A nanobody against a KilA-N domain protein

The starting design is a 113-residue nanobody that lies against its target using framework residues as well as all three CDR loops. The target is a KilA-N DNA-binding domain-containing protein from unclassified Candidatus Omnitrophota.

Target sequence: MLREDKVIEKIIMKDGKLAISAKDLAGLYKVDESTVVGVIEQKENDFPADFAIKDRDGYFLTESGVAIMLSFLNSDYIAQVNIMALRIFRRIRELFSEYDNGLSAKMIELERKIDGSKDMTSKH

Starting design: EVQLVESGGGVVQPGGSLRLSCVASRIDVDDDRMAWYRQTPGNQRDWLATISSTGSIYYADSVKGRFTVSRDNAKNTVYLQMNSLRPEDTALYYCRDYDEHYWGQGTLVTVSS

Folding the sequences together gives this model.
Amino acid sequence: MLREDKVIEKIIMKDGKLAISAKDLAGLYKVDESTVVGVIEQKENDFPADFAIKDRDGYFLTESGVAIMLSFLNSDYIAQVNIMALRIFRRIRELFSEYDNGLSAKMIELERKIDGSKDMTSKH
Amino acid sequence: EVQLVESGGGVVQPGGSLRLSCVASRIDVDDDRMAWYRQTPGNQRDWLATISSTGSIYYADSVKGRFTVSRDNAKNTVYLQMNSLRPEDTALYYCRDYDEHYWGQGTLVTVSS
Repeated sequence: MLREDKVIEKIIMKDGKLAISAKDLAGLYKVDESTVVGVIEQKENDFPADFAIKDRDGYFLTESGVAIMLSFLNSDYIAQVNIMALRIFRRIRELFSEYDNGLSAKMIELERKIDGSKDMTSKH
Repeated sequence: EVQLVESGGGVVQPGGSLRLSCVASRIDVDDDRMAWYRQTPGNQRDWLATISSTGSIYYADSVKGRFTVSRDNAKNTVYLQMNSLRPEDTALYYCRDYDEHYWGQGTLVTVSS
């Protein structure tokens, strides 16, 4: 049974983007890593740099790369894995957005308090 | 300025073996991802295998167990050992340097009775 916490732990930050390694994605799909790598290699035009990251550490799929992978690896099981994985990518992305908004709101509030304290000090 | 030269192609009977060589210049074969592809007329190039700079090796399902990639750093050469060859393996075989996007000229393999 595929569990959400097992998928969440596989998603990392790579080059400023949420991504999953081809090794880990292949594990979730229950296919060989070479199967996932082979799609990236065979369909190079469909996996630009913002879909697949290829570096010394291996091959990585961004959210967009995972989304398009179903077009090439066609089974009911893989489709179910992809639905879960994409929901988790979206949830993590939303959590980052909420965190950034919270930090921005706190910074605006702190600036207002600093200006207010300065104004209070300047009052005679 | 990077050059990749494939060799070792030829005519072979079904079940036979060939070893292809890819000699590189102006790059070190162990610094880049190196790959083998093949192409038949009217079709796109098919990926066969990749050897990464860290030594990880990946194979297409169609050749797994029959083909083996290796490299010899002293000769700056990548090899494709092809065993149990079949008529459908008939193709022009290309070597590729992935990080620099260079391709070789190709070497022809014909598997026929």

All structures here are computer models, and all effects on binding are predicted from them rather than measured. Numbering is sequential along each chain and follows no antibody scheme.

On a target helix, E41 takes hydrogen bonds from binder T50 and Y98 and, through its backbone, from binder Y37. Binder W47 rests against target G38 and E41, and binder Y58 covers target E33, S34, V37 and Y59. Salt bridges join binder K64 to target D32 and binder R96 to target E44. Beside the helix, binder R33 lies on target K54 and Y59, in two strands linked by a turn at R56 and D57.

With T54→E in CDR2, the binder may well bind the target much as before. Threonine and glutamate both only graze target R56, so the added negative charge gains no salt bridge. The starting design remains the running best.

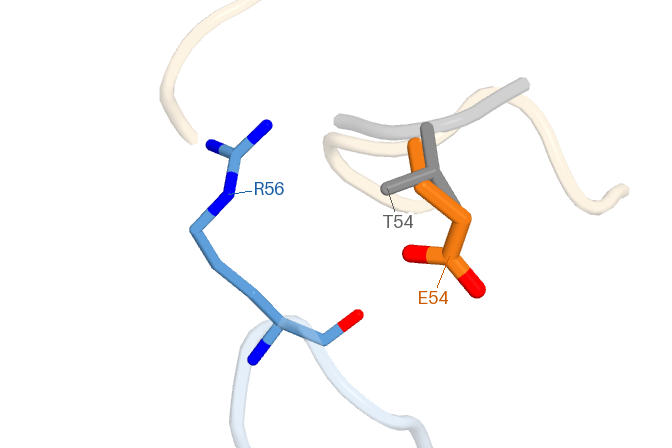
T54→E beside target R56, with the old side chain gray, the new one orange and target residues blue. Each close-up shows one of several predicted models, with close polar atoms joined by dashes; the description keeps to bonds found in a majority of the models.

For S53→P in CDR2, the model expects binding to rise. Serine hardly reaches target R56, whereas proline rests against it, and binder R33 gains a hydrogen bond to the backbone of target D55. Proline restricts the backbone and may steady the loop in a useful shape. The mutation is carried forward.

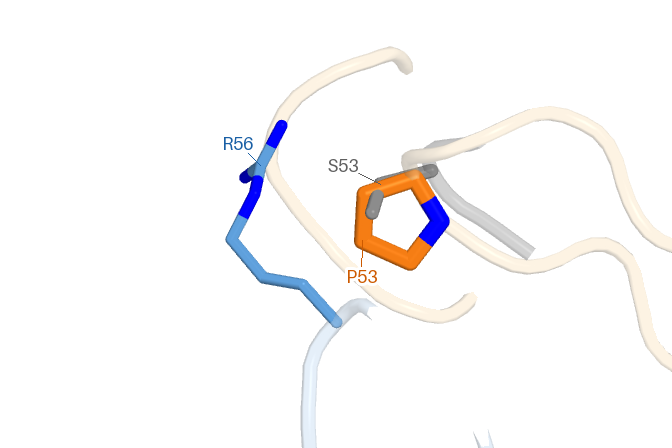
S53→P beside target R56.

As for R33→E in CDR1, the binder ends up with far worse predicted binding. Arginine lies across target K54 and Y59 and hydrogen-bonds to Y59 and the D55 backbone. With glutamate, the model cannot place the binder reliably, perhaps because this shorter side chain covers less surface and cannot donate a hydrogen bond.

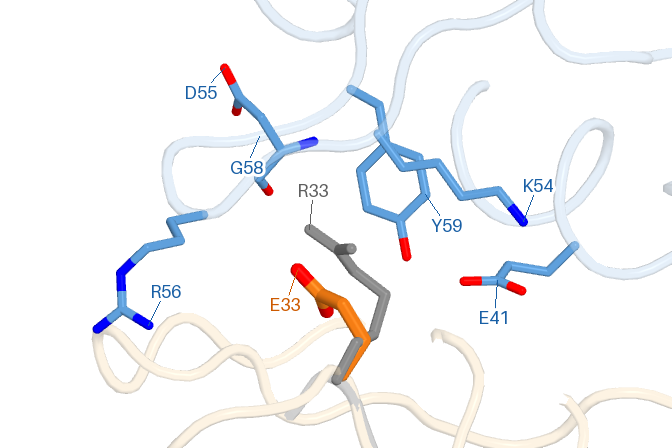
R33→E laid onto the earlier pose, near target K54, D55 and Y59.

S52→A in CDR2: predicted binding deteriorates sharply versus the running best. Serine only brushes target R56, yet the alanine variant has no dependable pose. The contacts do not explain this, though the hydroxyl might support the loop's own shape.

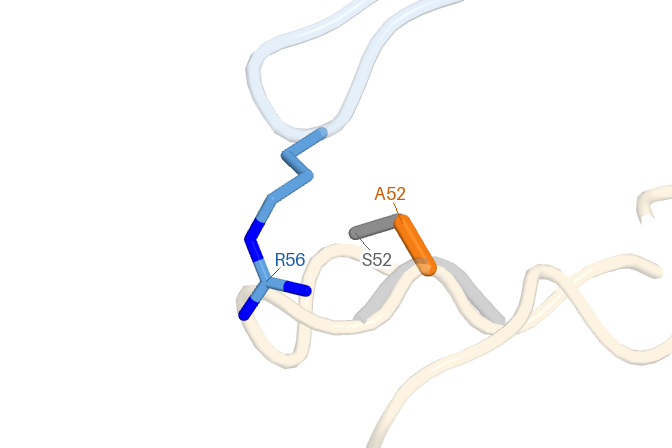
S52→A laid onto the earlier pose, near target R56.

With R33→Y, the binder likely ranks far below the running best in predicted binding. The mutation removes the arginine that engages target K54, D55 and Y59, and no convincing pose emerges to show what the ring does instead. The running best still carries only S53→P.

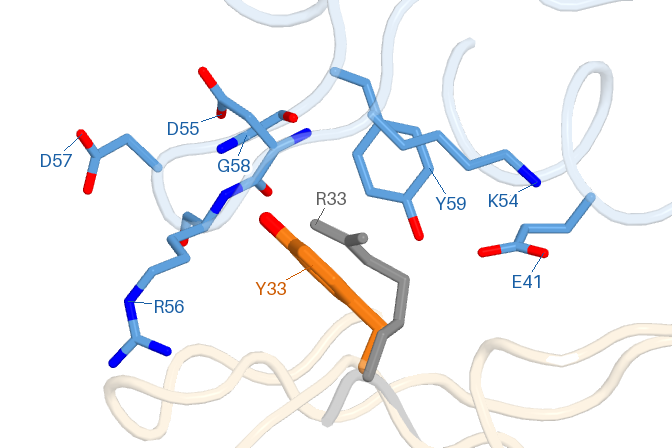
R33→Y laid onto the earlier pose, near target K54, D55, G58 and Y59.

With T50→N in CDR2, the binder is predicted to bind much less avidly. Threonine hydrogen-bonds to target E41, while the variant's placement is uncertain. Asparagine is also polar, but its different reach may suit that bond poorly.

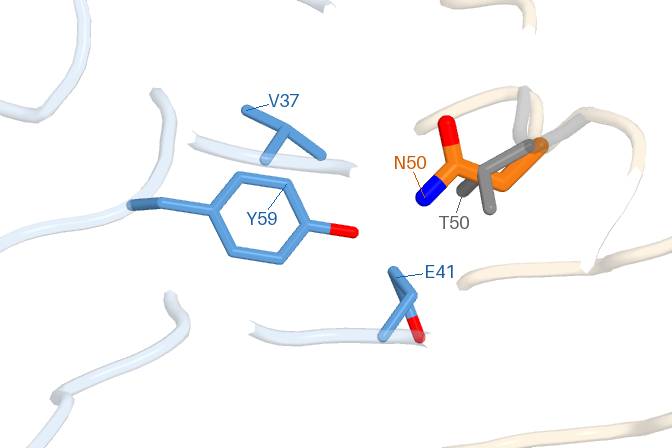
T50→N laid onto the earlier pose, near target V37, E41 and Y59.

For Y98→R in CDR3, the model expects binding to rise. In the running best, the tyrosine no longer makes a consistent target contact. Arginine lies against target E41 and E44 and forms salt bridges with both, while binder W47 gains packing against target Q42. Pairing with two acids a helical turn apart probably outweighs having the positive target K54 nearby. This variant becomes the running best.

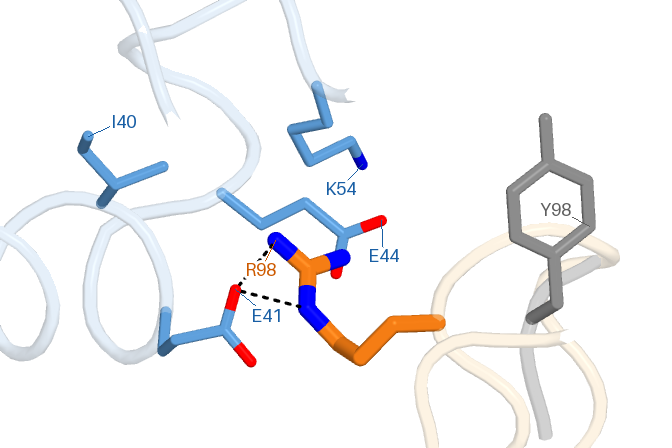
Y98→R among target I40, E41, E44 and K54.

As for R33→Y, now tried alongside binder R98, the design ends up binding better in the model. The ring lies on target K54, D55 and Y59, and the hydrogen bond to the D55 backbone survives. Binder R98 now packs against target K54 and binder D99 forms a salt bridge with it, although binder T54 loses contacts with target R56.

The mutation is kept. Only Y98→R separates this result from the earlier failure, so the same substitution can depend strongly on its background. Perhaps R98 anchors the pose, after which shedding R33 eases the crowding of positive charge around target K54.

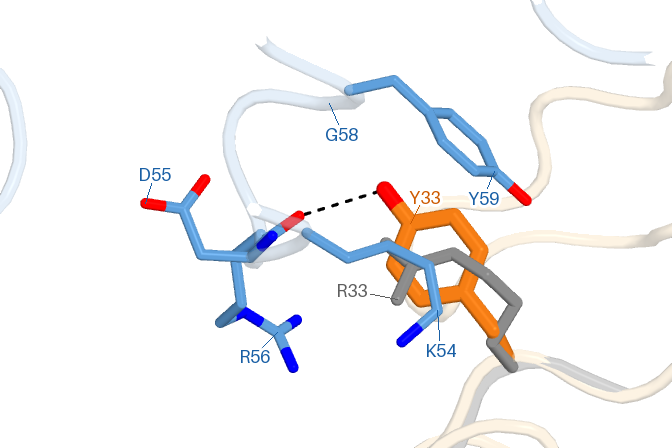
R33→Y against target K54, D55, G58 and Y59.

P53→L: predicted binding deteriorates greatly versus the running best. Proline by now only skims target R56, and leucine packs against it. However, binder T50 loses its hydrogen bond to target E41 while binder Y37 gains one, and binder R98 loses packing against target E44. A local gain seems to come at the cost of fit along the helix.

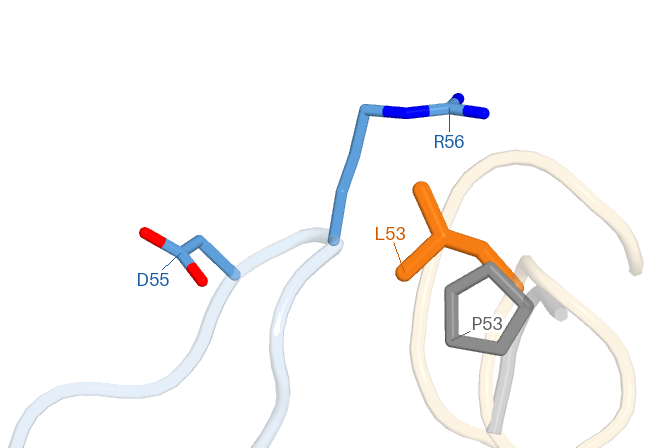
P53→L beside target D55 and R56.

With T50→N, retried on the current background, the binder likely ranks far below the running best in the model. Asparagine touches target E41 but hydrogen-bonds to target Y59 instead. The pose shifts, breaking hydrogen bonds from binder Y37 to the target E41 backbone and from binder H101 to target E44. Both attempts suggest that threonine's geometry matters.

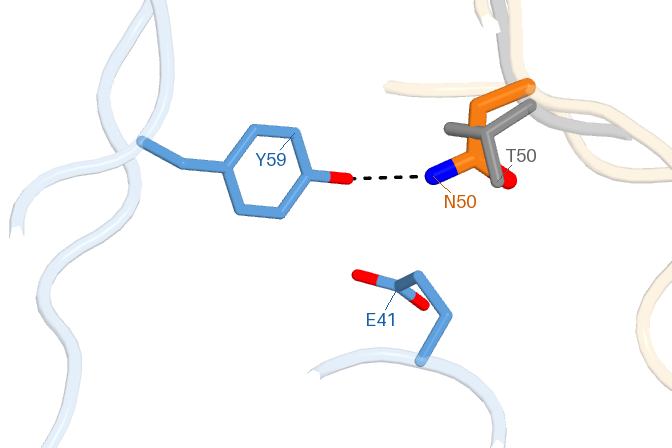
T50→N beside target E41 and Y59.

With T54→G, the model suggests the binder may well bind more avidly. Where threonine makes only glancing contact, glycine forms a backbone-to-backbone hydrogen bond with target R56. Binder S52 also bonds to that residue's backbone, and binder Y33 packs against target G58 and bonds to its backbone. Packing is lost between binder Y58 and target Y59, and between binder R98 and target K54. Glycine allows backbone angles that threonine and glutamate disfavor, which may let CDR2 fit the target's turn. The mutation joins the running best.

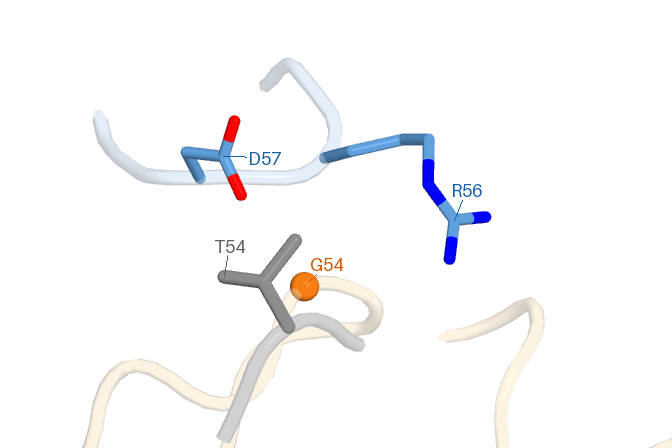
T54→G beside target R56 and D57.

For Y33→S, the model expects binding to fall steeply. Tyrosine covers target K54, G58 and Y59 and bonds to the D55 and G58 backbones, whereas serine scarcely reaches target Y59. Binder S52 and G54 also lose their bonds to target R56. A hydroxyl evidently does little here without the ring's reach and surface.

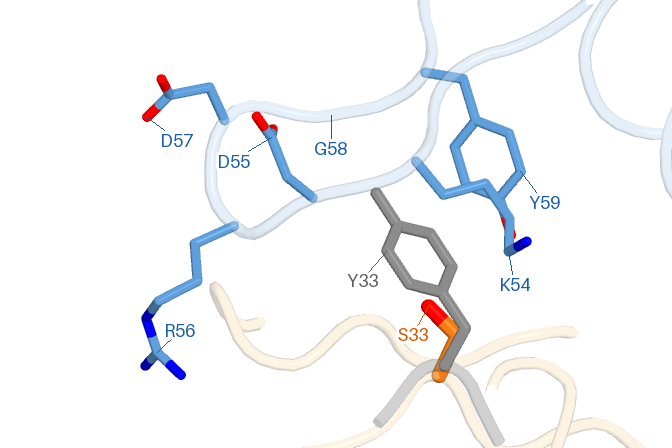
Y33→S near target K54, D55, G58 and Y59.

As for S52→I, the binder ends up binding far worse in the model. A hydrogen bond to the target R56 backbone gives way to packing against target D57. Despite some new packing elsewhere, target E41 loses its hydrogen bond from binder T50 and its packing with binder Y37. Since small alanine and bulky isoleucine both fare badly, the missing hydroxyl is a plausible common cause.

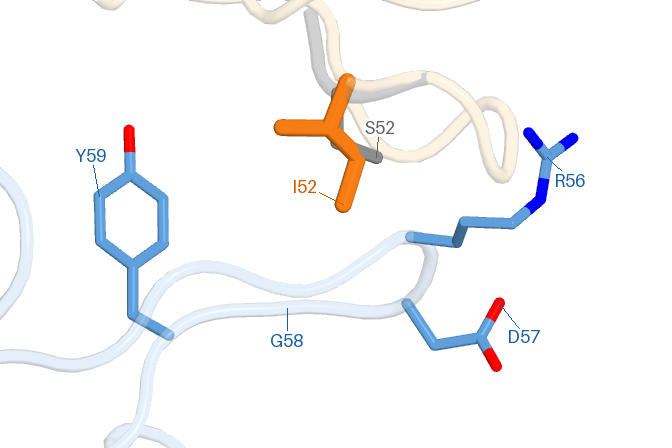
S52→I near target R56, D57, G58 and Y59.

R96→Y in CDR3: predicted binding holds about steady versus the running best. Tyrosine replaces the salt bridge to target E44 with a hydrogen bond and packing, apparently an even trade, perhaps because binder R98 still pairs with that acid. The running best keeps R96.

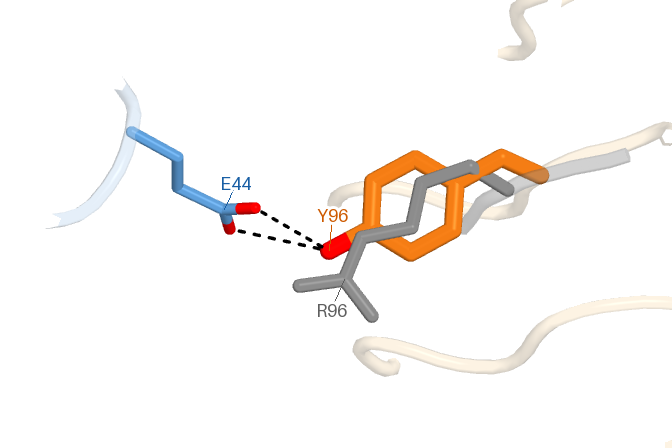
R96→Y beside target E44.

With D99→P in CDR3, the binder likely ranks far below the running best in predicted binding. The salt bridge to target K54 disappears, leaving proline in faint contact, and binder T50 loses its hold on target E41. Lost charge and a constrained backbone could both contribute, and this variant cannot separate them.

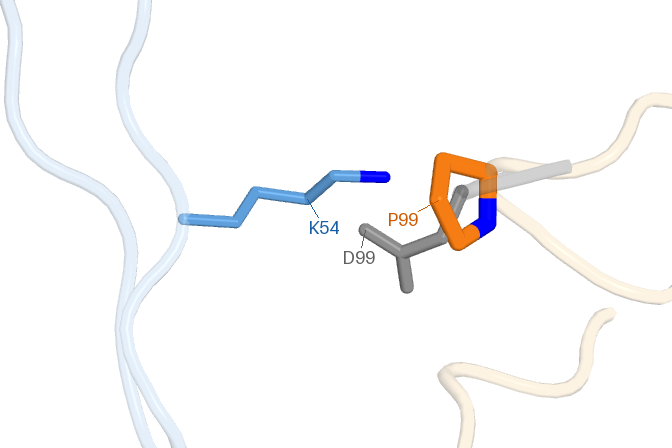
D99→P beside target K54.

With D31→L in CDR1, the binder is expected to bind much as before. Either side chain only brushes target R56, and binder P53 loses a backbone hydrogen bond to that residue with little apparent cost. The mutation is not kept.

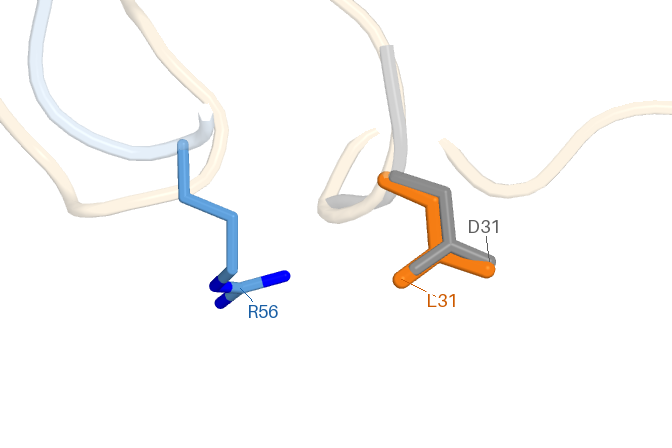
D31→L beside target R56.

The best design overall carries R33→Y, S53→P, T54→G and Y98→R. It is predicted to bind far better than the start, with a confidently modelled interface.

Final design: EVQLVESGGGVVQPGGSLRLSCVASRIDVDDDYMAWYRQTPGNQRDWLATISPGGSIYYADSVKGRFTVSRDNAKNTVYLQMNSLRPEDTALYYCRDRDEHYWGQGTLVTVSS

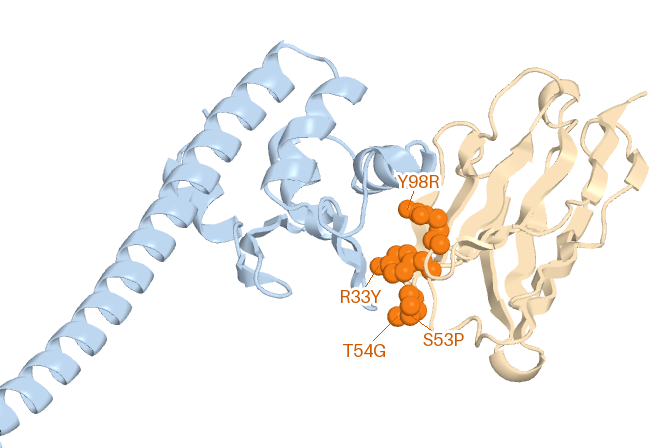
The final complex, with the target pale blue, the binder pale orange and the side chains that differ from the start as orange spheres.

Along the target's acidic helix, the predictions favor arginine at binder position 98 to pair with E41 and E44, and threonine at binder position 50 to hydrogen-bond to E41. Binder position 96 accepts arginine or tyrosine. Binder Y37, W47, Y58 and K64 make supporting contacts, though no variant tests them.

At the target's strands and turn, the predictions favor tyrosine at binder position 33, provided R98 is present, and aspartate at 99 opposite target K54. They also favor serine, proline and glycine at binder positions 52 to 54, a compact stretch that hydrogen-bonds with target R56, while binder position 31 appears tolerant. The binder substitutions they count against are glutamate or serine at 33, asparagine at 50, alanine or isoleucine at 52, leucine at 53 and proline at 99.